The target is the ArnR1-like winged helix-turn-helix domain-containing protein from an unclassified Methanothrix.

Target sequence: MSLKRDKLDIICEILQRCVDGATKTSIVYKVNLNFRTVNPYLDLLMARGFLEMVPGSVKFYKTSPKGMKLLDELRSINADLKEIAESELVP

Starting nanobody, numbered sequentially along the chain: QVQLVESGGALVQPGGSLRLSCAASGFTVSNKWVRWYRQAPGKEREWVAGMSKDGGIISYEDSVKGRFTISRDDARNTVYLQMNSLKPEDTAVYYCNVQGDGNYWGQGTQVTVSS

This is the structural model for those sequences.
Amino acid sequence: MSLKRDKLDIICEILQRCVDGATKTSIVYKVNLNFRTVNPYLDLLMARGFLEMVPGSVKFYKTSPKGMKLLDELRSINADLKEIAESELVP
Amino acid sequence: QVQLVESGGALVQPGGSLRLSCAASGFTVSNKWVRWYRQAPGKEREWVAGMSKDGGIISYEDSVKGRFTISRDDARNTVYLQMNSLKPEDTAVYYCNVQGDGNYWGQGTQVTVSS
């Protein structure tokens, strides 16, 4: 298993999960991580501005506009690759 | 009572250097995410540099990598952006952002790089 592919998948899942806001506990559960493993990802994504934390009594991570742009670009690339991989016939 | 105030923005010639400061009051910058953004006229605000809570992860936008350095002085409760080898395309209002339990923004400081 490629560590590079695993890390990219995890980043994408965290960004997707946080589109509408997610607690750290929700991220750990839904992305199938643990609290120790999730921290480096959250720290990196926060430092690069892909995630923001919504202030309040319950702390939520929310995908920022920069993070949404990255996620949209990844979705577009994946859609293009899926179309190519499916070997569509062009009249 | 809670404030972030940027300072150090100036008019500078291409190739020059400038150090921006971002002083916090009413909260501490320690153990918080710190970032710098900039916004040129007519453009979207863009991320420039960021530092993790413990300082172990420091990242830069590609166009400033090697020229800009983000740092934090917890004793002075201040964040810095050292900008070297400045180019006209670095012209923008620079904003600092500190995030922890709260999310704090400054009002910005103007940097102009022109002959």

All structures and binding outcomes here are computational estimates, and none has been measured.

The first design mutates the binder's aspartate 101 to serine and asparagine 103 to leucine, both in the CDR3 loop. According to the prediction, it binds worse than the starting design. Asp101 originally forms a salt bridge with target Lys59, while Asn103 has no stable partner. The variant cannot be placed reliably on the target. Losing the charge pair is a plausible cause, but the two mutations cannot be judged separately.

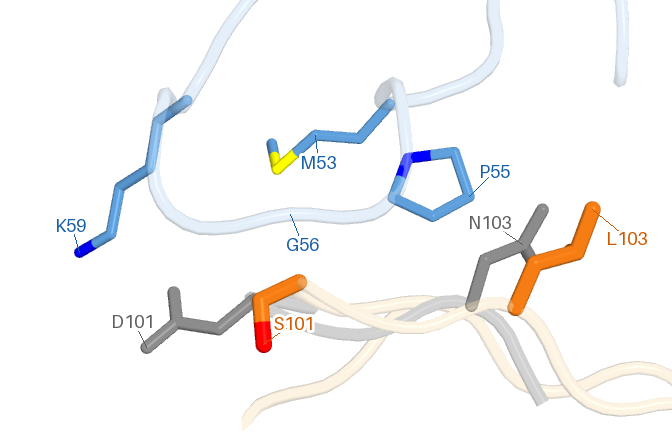
Aspartate 101 to serine and asparagine 103 to leucine, with old side chains in gray, new ones in orange, and target Met53, Pro55, Gly56 and Lys59 in blue. Here and below, any dashes link polar atoms that lie close in one sampled model; the description keeps to bonds found in a majority of the models.

Were the binder's arginine 35 changed to isoleucine, the expected result would be weaker binding. Arg35, in CDR1, hydrogen-bonds to the backbone of target Met46 and Leu51 and rests against Gly49. With isoleucine, no dependable binding position emerges. Its stiff, beta-branched side chain may fit poorly here, with nothing to offset the lost bonds.

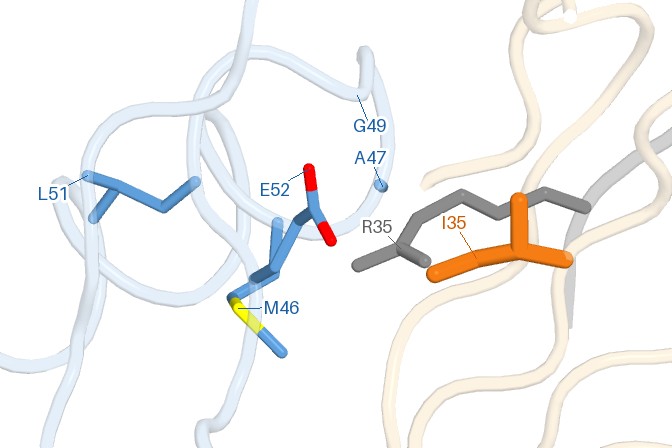
Arginine 35 to isoleucine, beside target Met46, Ala47, Gly49 and Leu51.

Mutating serine 52 to threonine and lysine 53 to arginine, in CDR2, is flagged as a large predicted affinity gain. Ser52 lies against target Asp43, and threonine, with its extra methyl group, also reaches Leu44. Lys53 only grazes Asp43, whereas arginine forms a salt bridge with it. Binder Trp33 gains a hydrogen bond to the Asp43 backbone and contact with target Ala47, although binder Ile57 parts from Asp43. A closer fit around this helix probably explains the gain, and both mutations are carried forward.

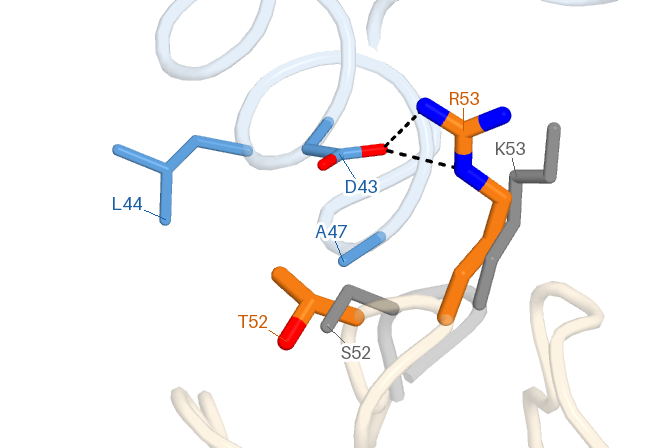
Serine 52 to threonine and lysine 53 to arginine, with target Asp43, Leu44 and Ala47.

When isoleucine 58 to proline is introduced into the best design so far, predicted binding improves. Neither residue at this CDR2 position keeps in contact with the target. Nearby, binder Asp54 gains a backbone hydrogen bond to target Asp43, while binder Arg53 loses its salt bridge. Proline restricts the backbone, so it may act indirectly through loop shape. Pro58 is kept.

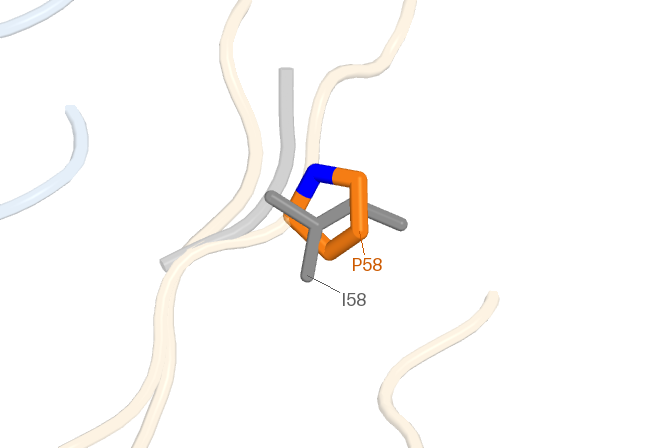
Isoleucine 58 to proline, with no target residue near enough to draw.

After methionine 51 to serine and aspartate 54 to glutamate, both in CDR2, modelled binding moves neither up nor down to any real extent. Either residue at 51 just brushes target Ala47, and Glu54 preserves both the negative charge and the backbone hydrogen bond to target Asp43. New contacts appear, including bonds from binder Arg35 and Gln99 to target Glu52, but bring no evident benefit. Neither mutation is retained.

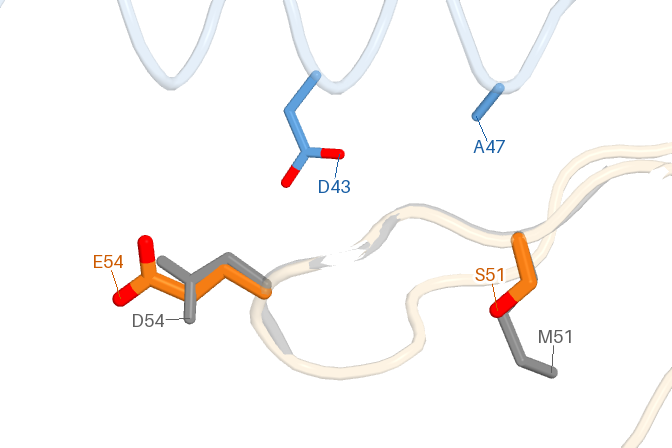
Methionine 51 to serine and aspartate 54 to glutamate, with target Asp43 and Ala47.

With threonine 52 to leucine and glutamine 99 to tryptophan, predicted binding is far down against the best design so far. Thr52 sits against target Asp43. Gln99, in CDR3, contacts target Met46 and Met53 and hydrogen-bonds to the strand backbone at Met53. The variant has no reliable placement, perhaps because one or both larger side chains crowd the interface.

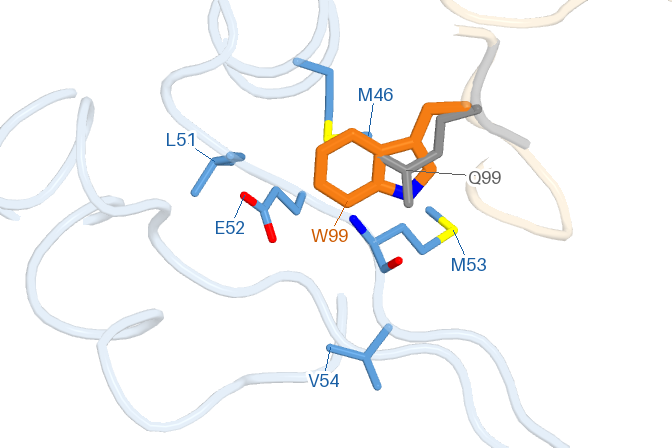
Glutamine 99 to tryptophan, overlaid on the earlier design's pose, with target Met46, Glu52 and Met53.

The prediction has a design with arginine 53 to glutamine and aspartate 101 to lysine binding far worse. Beforehand, Arg53 makes a backbone hydrogen bond to target Asp43, and Asp101 pairs with target Lys59. The new contacts are uncertain. Reversing the charge at 101 could turn attraction into repulsion, though the mutation at 53 may contribute.

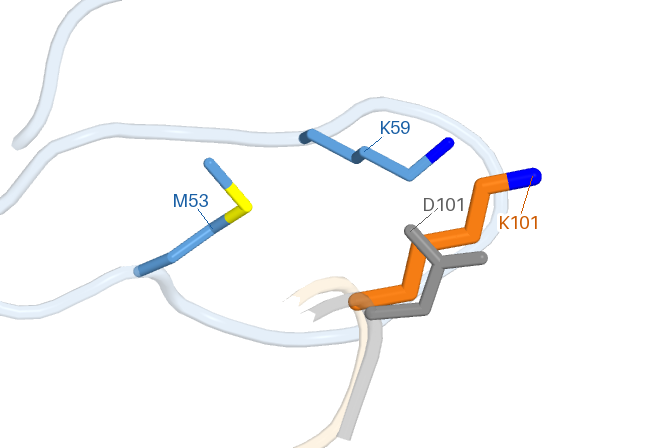
Aspartate 101 to lysine, overlaid on the earlier design's pose, with target Met53 and Lys59.

Were the binder to take on threonine 52 to glutamate and glycine 100 to serine, a large loss of binding would be expected. Thr52 contacts target Asp43, and Gly100 in CDR3 skims target Met53. No convincing complex emerges for the variant. Glutamate might be repelled by Asp43, and serine might restrict a turn that glycine allows.

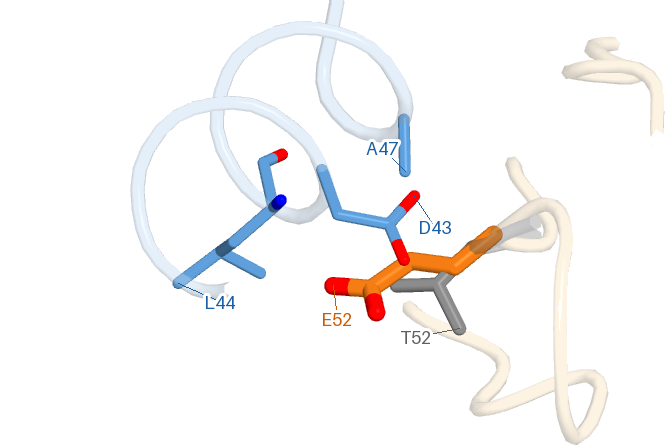
Threonine 52 to glutamate, overlaid on the earlier design's pose, with target Asp43, Leu44 and Ala47.

Arginine 53 to tryptophan, serine 59 to aspartate and glycine 102 to phenylalanine together signal a large predicted affinity loss. Before the change, Arg53 has its backbone bond to target Asp43, Ser59 in CDR2 lies against target Arg48, and Gly102 in CDR3 has no lasting contact. Aspartate might seem a natural partner for Arg48, but the variant's position is too uncertain to show a pairing, and the new aromatic rings could mask any benefit.

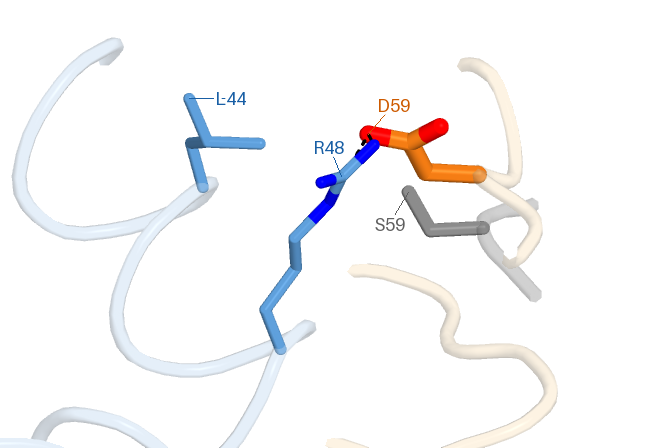
Serine 59 to aspartate, beside target Leu44 and Arg48.

When valine 34 to leucine, arginine 35 to leucine and serine 59 to lysine are introduced, computed binding improves. Position 34 in CDR1 has no steady contact either way. Leu35 gives up arginine's hydrogen bonds and only brushes target Met46, Ala47 and Gly49. The binder's new Lys59 lies along target Leu44 and Arg48, where packing by its long carbon chain may outweigh the nearby like charge. Binder Asn103 gains a hydrogen bond to the target Met53 backbone and framework Trp47 gains packing against target Ala47, while binder Trp33 leaves Met53. The credit cannot be divided, and all three mutations go forward.

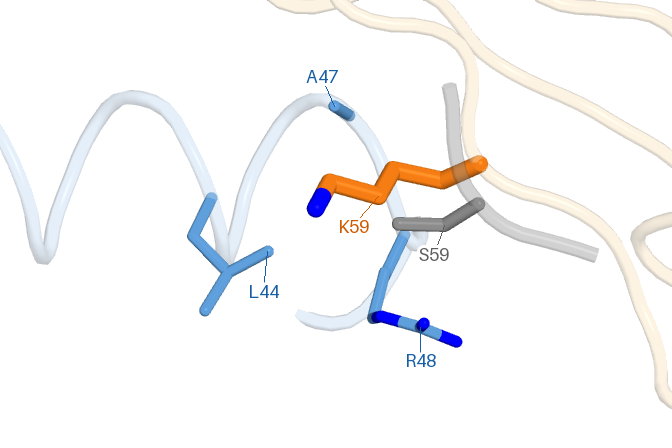
Serine 59 to lysine, beside target Leu44, Ala47 and Arg48.

After aspartate 54 to tyrosine and glutamine 99 to valine, modelled binding moves sharply downward. Asp54 has a backbone bond to target Asp43, and Gln99 engages target Met46, Glu52 and Met53, but neither replacement holds a contact. The binder shifts, and its Asn103 loses the bond to Met53. Valine is short and its side chain cannot hydrogen-bond, which may explain part of the loss.

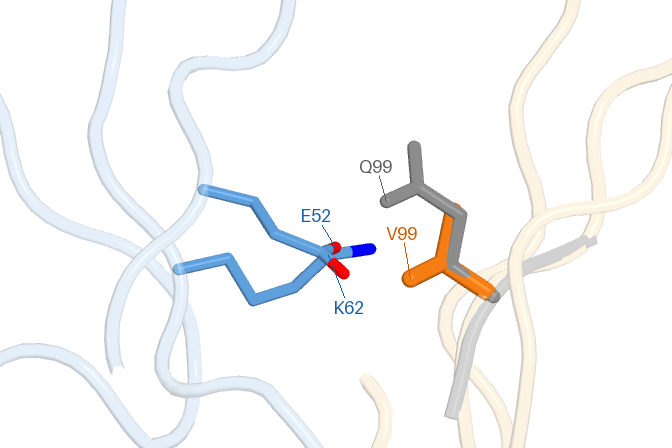
Glutamine 99 to valine, with the old binder overlaid on the new pose and target Glu52 and Lys62 drawn.

With leucine 35 to arginine and aspartate 54 to serine, predicted binding is down against the best design so far. Arg35 replaces leucine's light touch with backbone hydrogen bonds to target Met46 and Leu51, and Ser54 keeps the backbone bond to target Asp43. Binder Trp33 returns to target Met53, but binder Asn103 loses its bond there. That trade, or the missing charge at 54, may be responsible. Restoring hydrogen bonds need not improve a design.

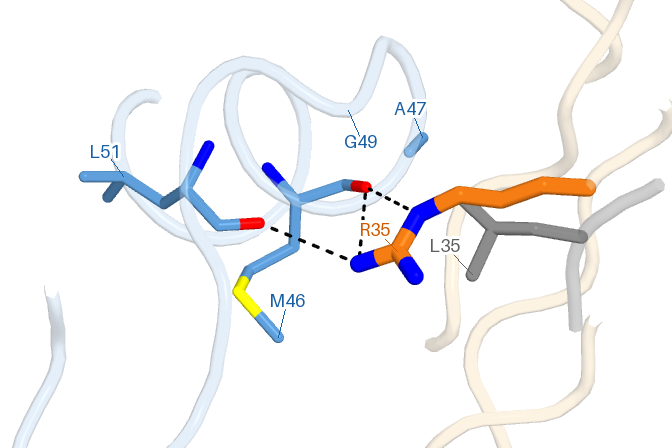
Leucine 35 to arginine, with target Met46, Ala47, Gly49 and Leu51.

A design with threonine 52 to valine, glycine 100 to lysine and glycine 102 to isoleucine binds far worse, according to the prediction. Thr52 now rests on target Asp43 and Ala47. Both glycines lightly touch target Met53, and Gly100 also grazes target Lys59. The variant cannot be positioned with confidence. Possible causes are the missing threonine hydroxyl, crowding in CDR3 and repulsion between the lysines.

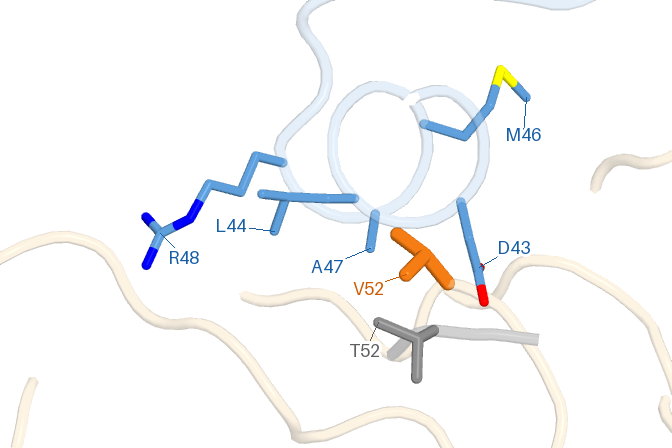
Threonine 52 to valine, overlaid on the earlier design's pose, with target Asp43, Leu44 and Ala47.

Were aspartate 54 alone mutated to leucine, the computed result would be a large loss of binding. Asp54 makes a backbone hydrogen bond to target Asp43, and the variant yields no trustworthy complex. Leucine has the same backbone atoms, so this contact does not explain the result. The loop may need a polar residue here.

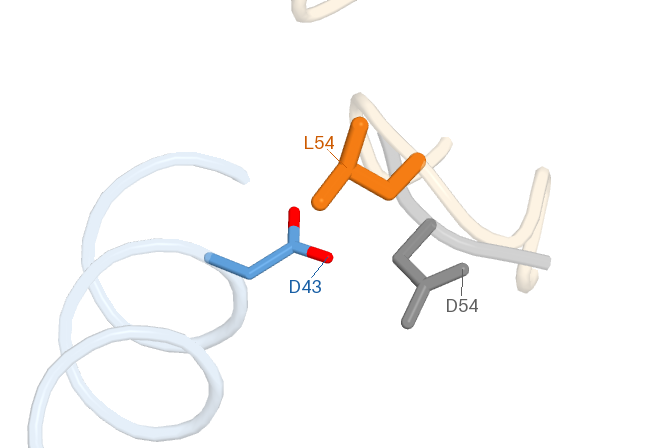
Aspartate 54 to leucine, overlaid on the earlier design's pose, with target Asp43.

Aspartate 101 to alanine is flagged as a large predicted affinity loss. In the best design so far, Asp101 makes only glancing contact with target Lys59, yet with alanine that contact disappears and the binder shifts. Aspartate may supply longer-range attraction or support the shape of CDR3.

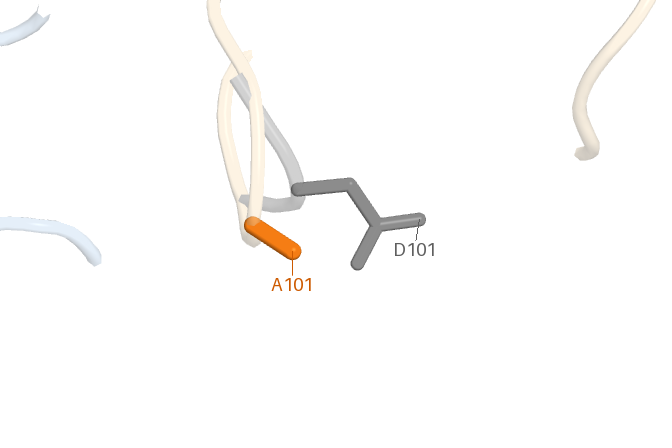
Aspartate 101 to alanine, with the old binder overlaid on the new pose and no target residue near enough to draw.

When aspartate 101 to histidine is introduced, predicted binding declines steeply. The light contact with target Lys59 is lost, histidine finds no stable partner, and the binder again moves. Histidine is polar but usually neutral, which suggests that polarity alone cannot replace aspartate.

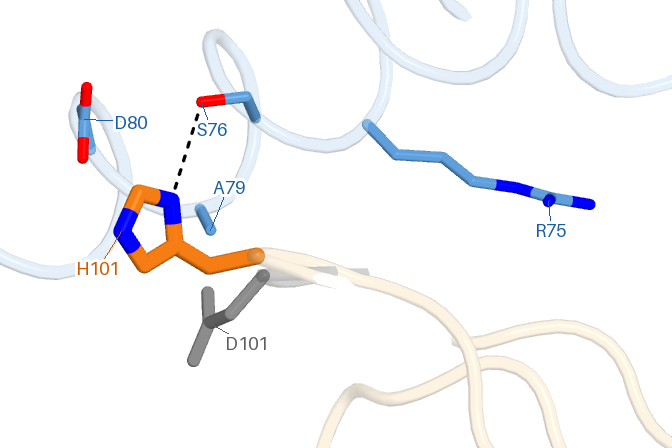
Aspartate 101 to histidine, with the old binder overlaid on the new pose and target Arg75, Ser76, Ala79 and Asp80 drawn.

After threonine 52 to tyrosine, modelled binding moves far downward. Threonine fits against target Asp43 and Ala47, whereas the tyrosine variant has no credible placement. The ring is probably too large for the space beside the helix.

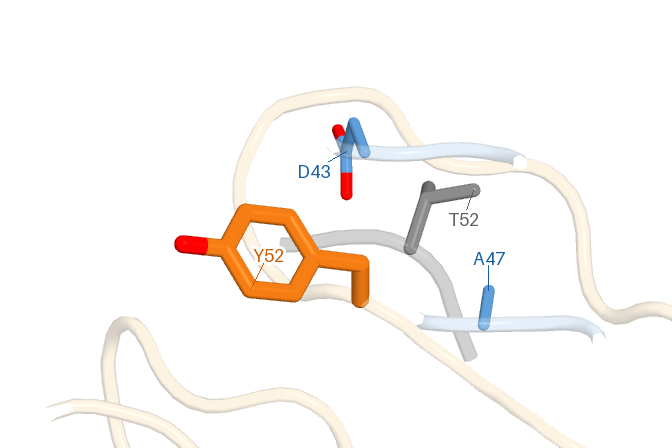
Threonine 52 to tyrosine, overlaid on the earlier design's pose, with target Asp43 and Ala47.

The best design overall carries Leu34, Leu35, Thr52, Arg53, Pro58 and Lys59. Its interface is modelled with confidence, and it is predicted to bind far better than the starting nanobody.

Final sequence: QVQLVESGGALVQPGGSLRLSCAASGFTVSNKWLLWYRQAPGKEREWVAGMTRDGGIPKYEDSVKGRFTISRDDARNTVYLQMNSLKPEDTAVYYCNVQGDGNYWGQGTQVTVSS

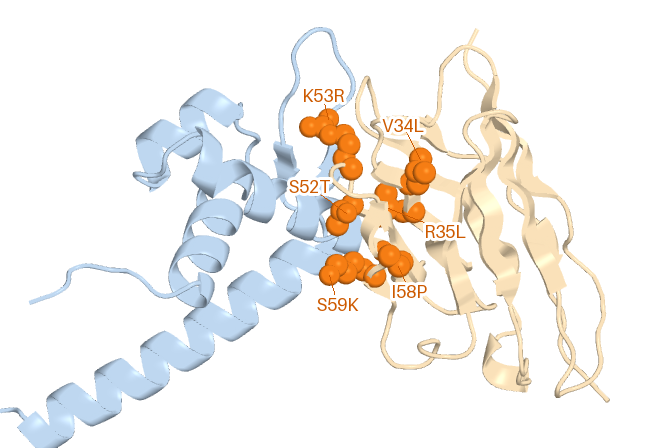
The whole final complex, with the target in pale blue, the binder in pale orange and side chains that differ from the start as orange spheres.

The predictions favor a binder that holds both the target helix from Asp43 to Arg48 and the strand at Glu52 and Met53. On the helix, the binder's Trp33 and Trp47 provide aromatic packing and hydrogen bonds, though neither is tested by mutation. The favored CDR2 has a compact threonine at 52, arginine at 53, an acidic residue at 54, proline at 58 and a long lysine at 59. Leucines at 34 and 35 accompany that lysine, and of all the retained mutations only proline shows its benefit alone. In CDR3, Gln99 and Asn103 offer polar amides to the target Met53 backbone, and aspartate is preferred at 101, near target Lys59.

The predictions disfavor isoleucine at binder position 35, tyrosine at 52, leucine at 54 and every tested replacement of Asp101. Less directly, designs with combined mutations argue against other large or acidic residues at 52, hydrophobic replacements for Gln99, and adding side chains at Gly100 and Gly102.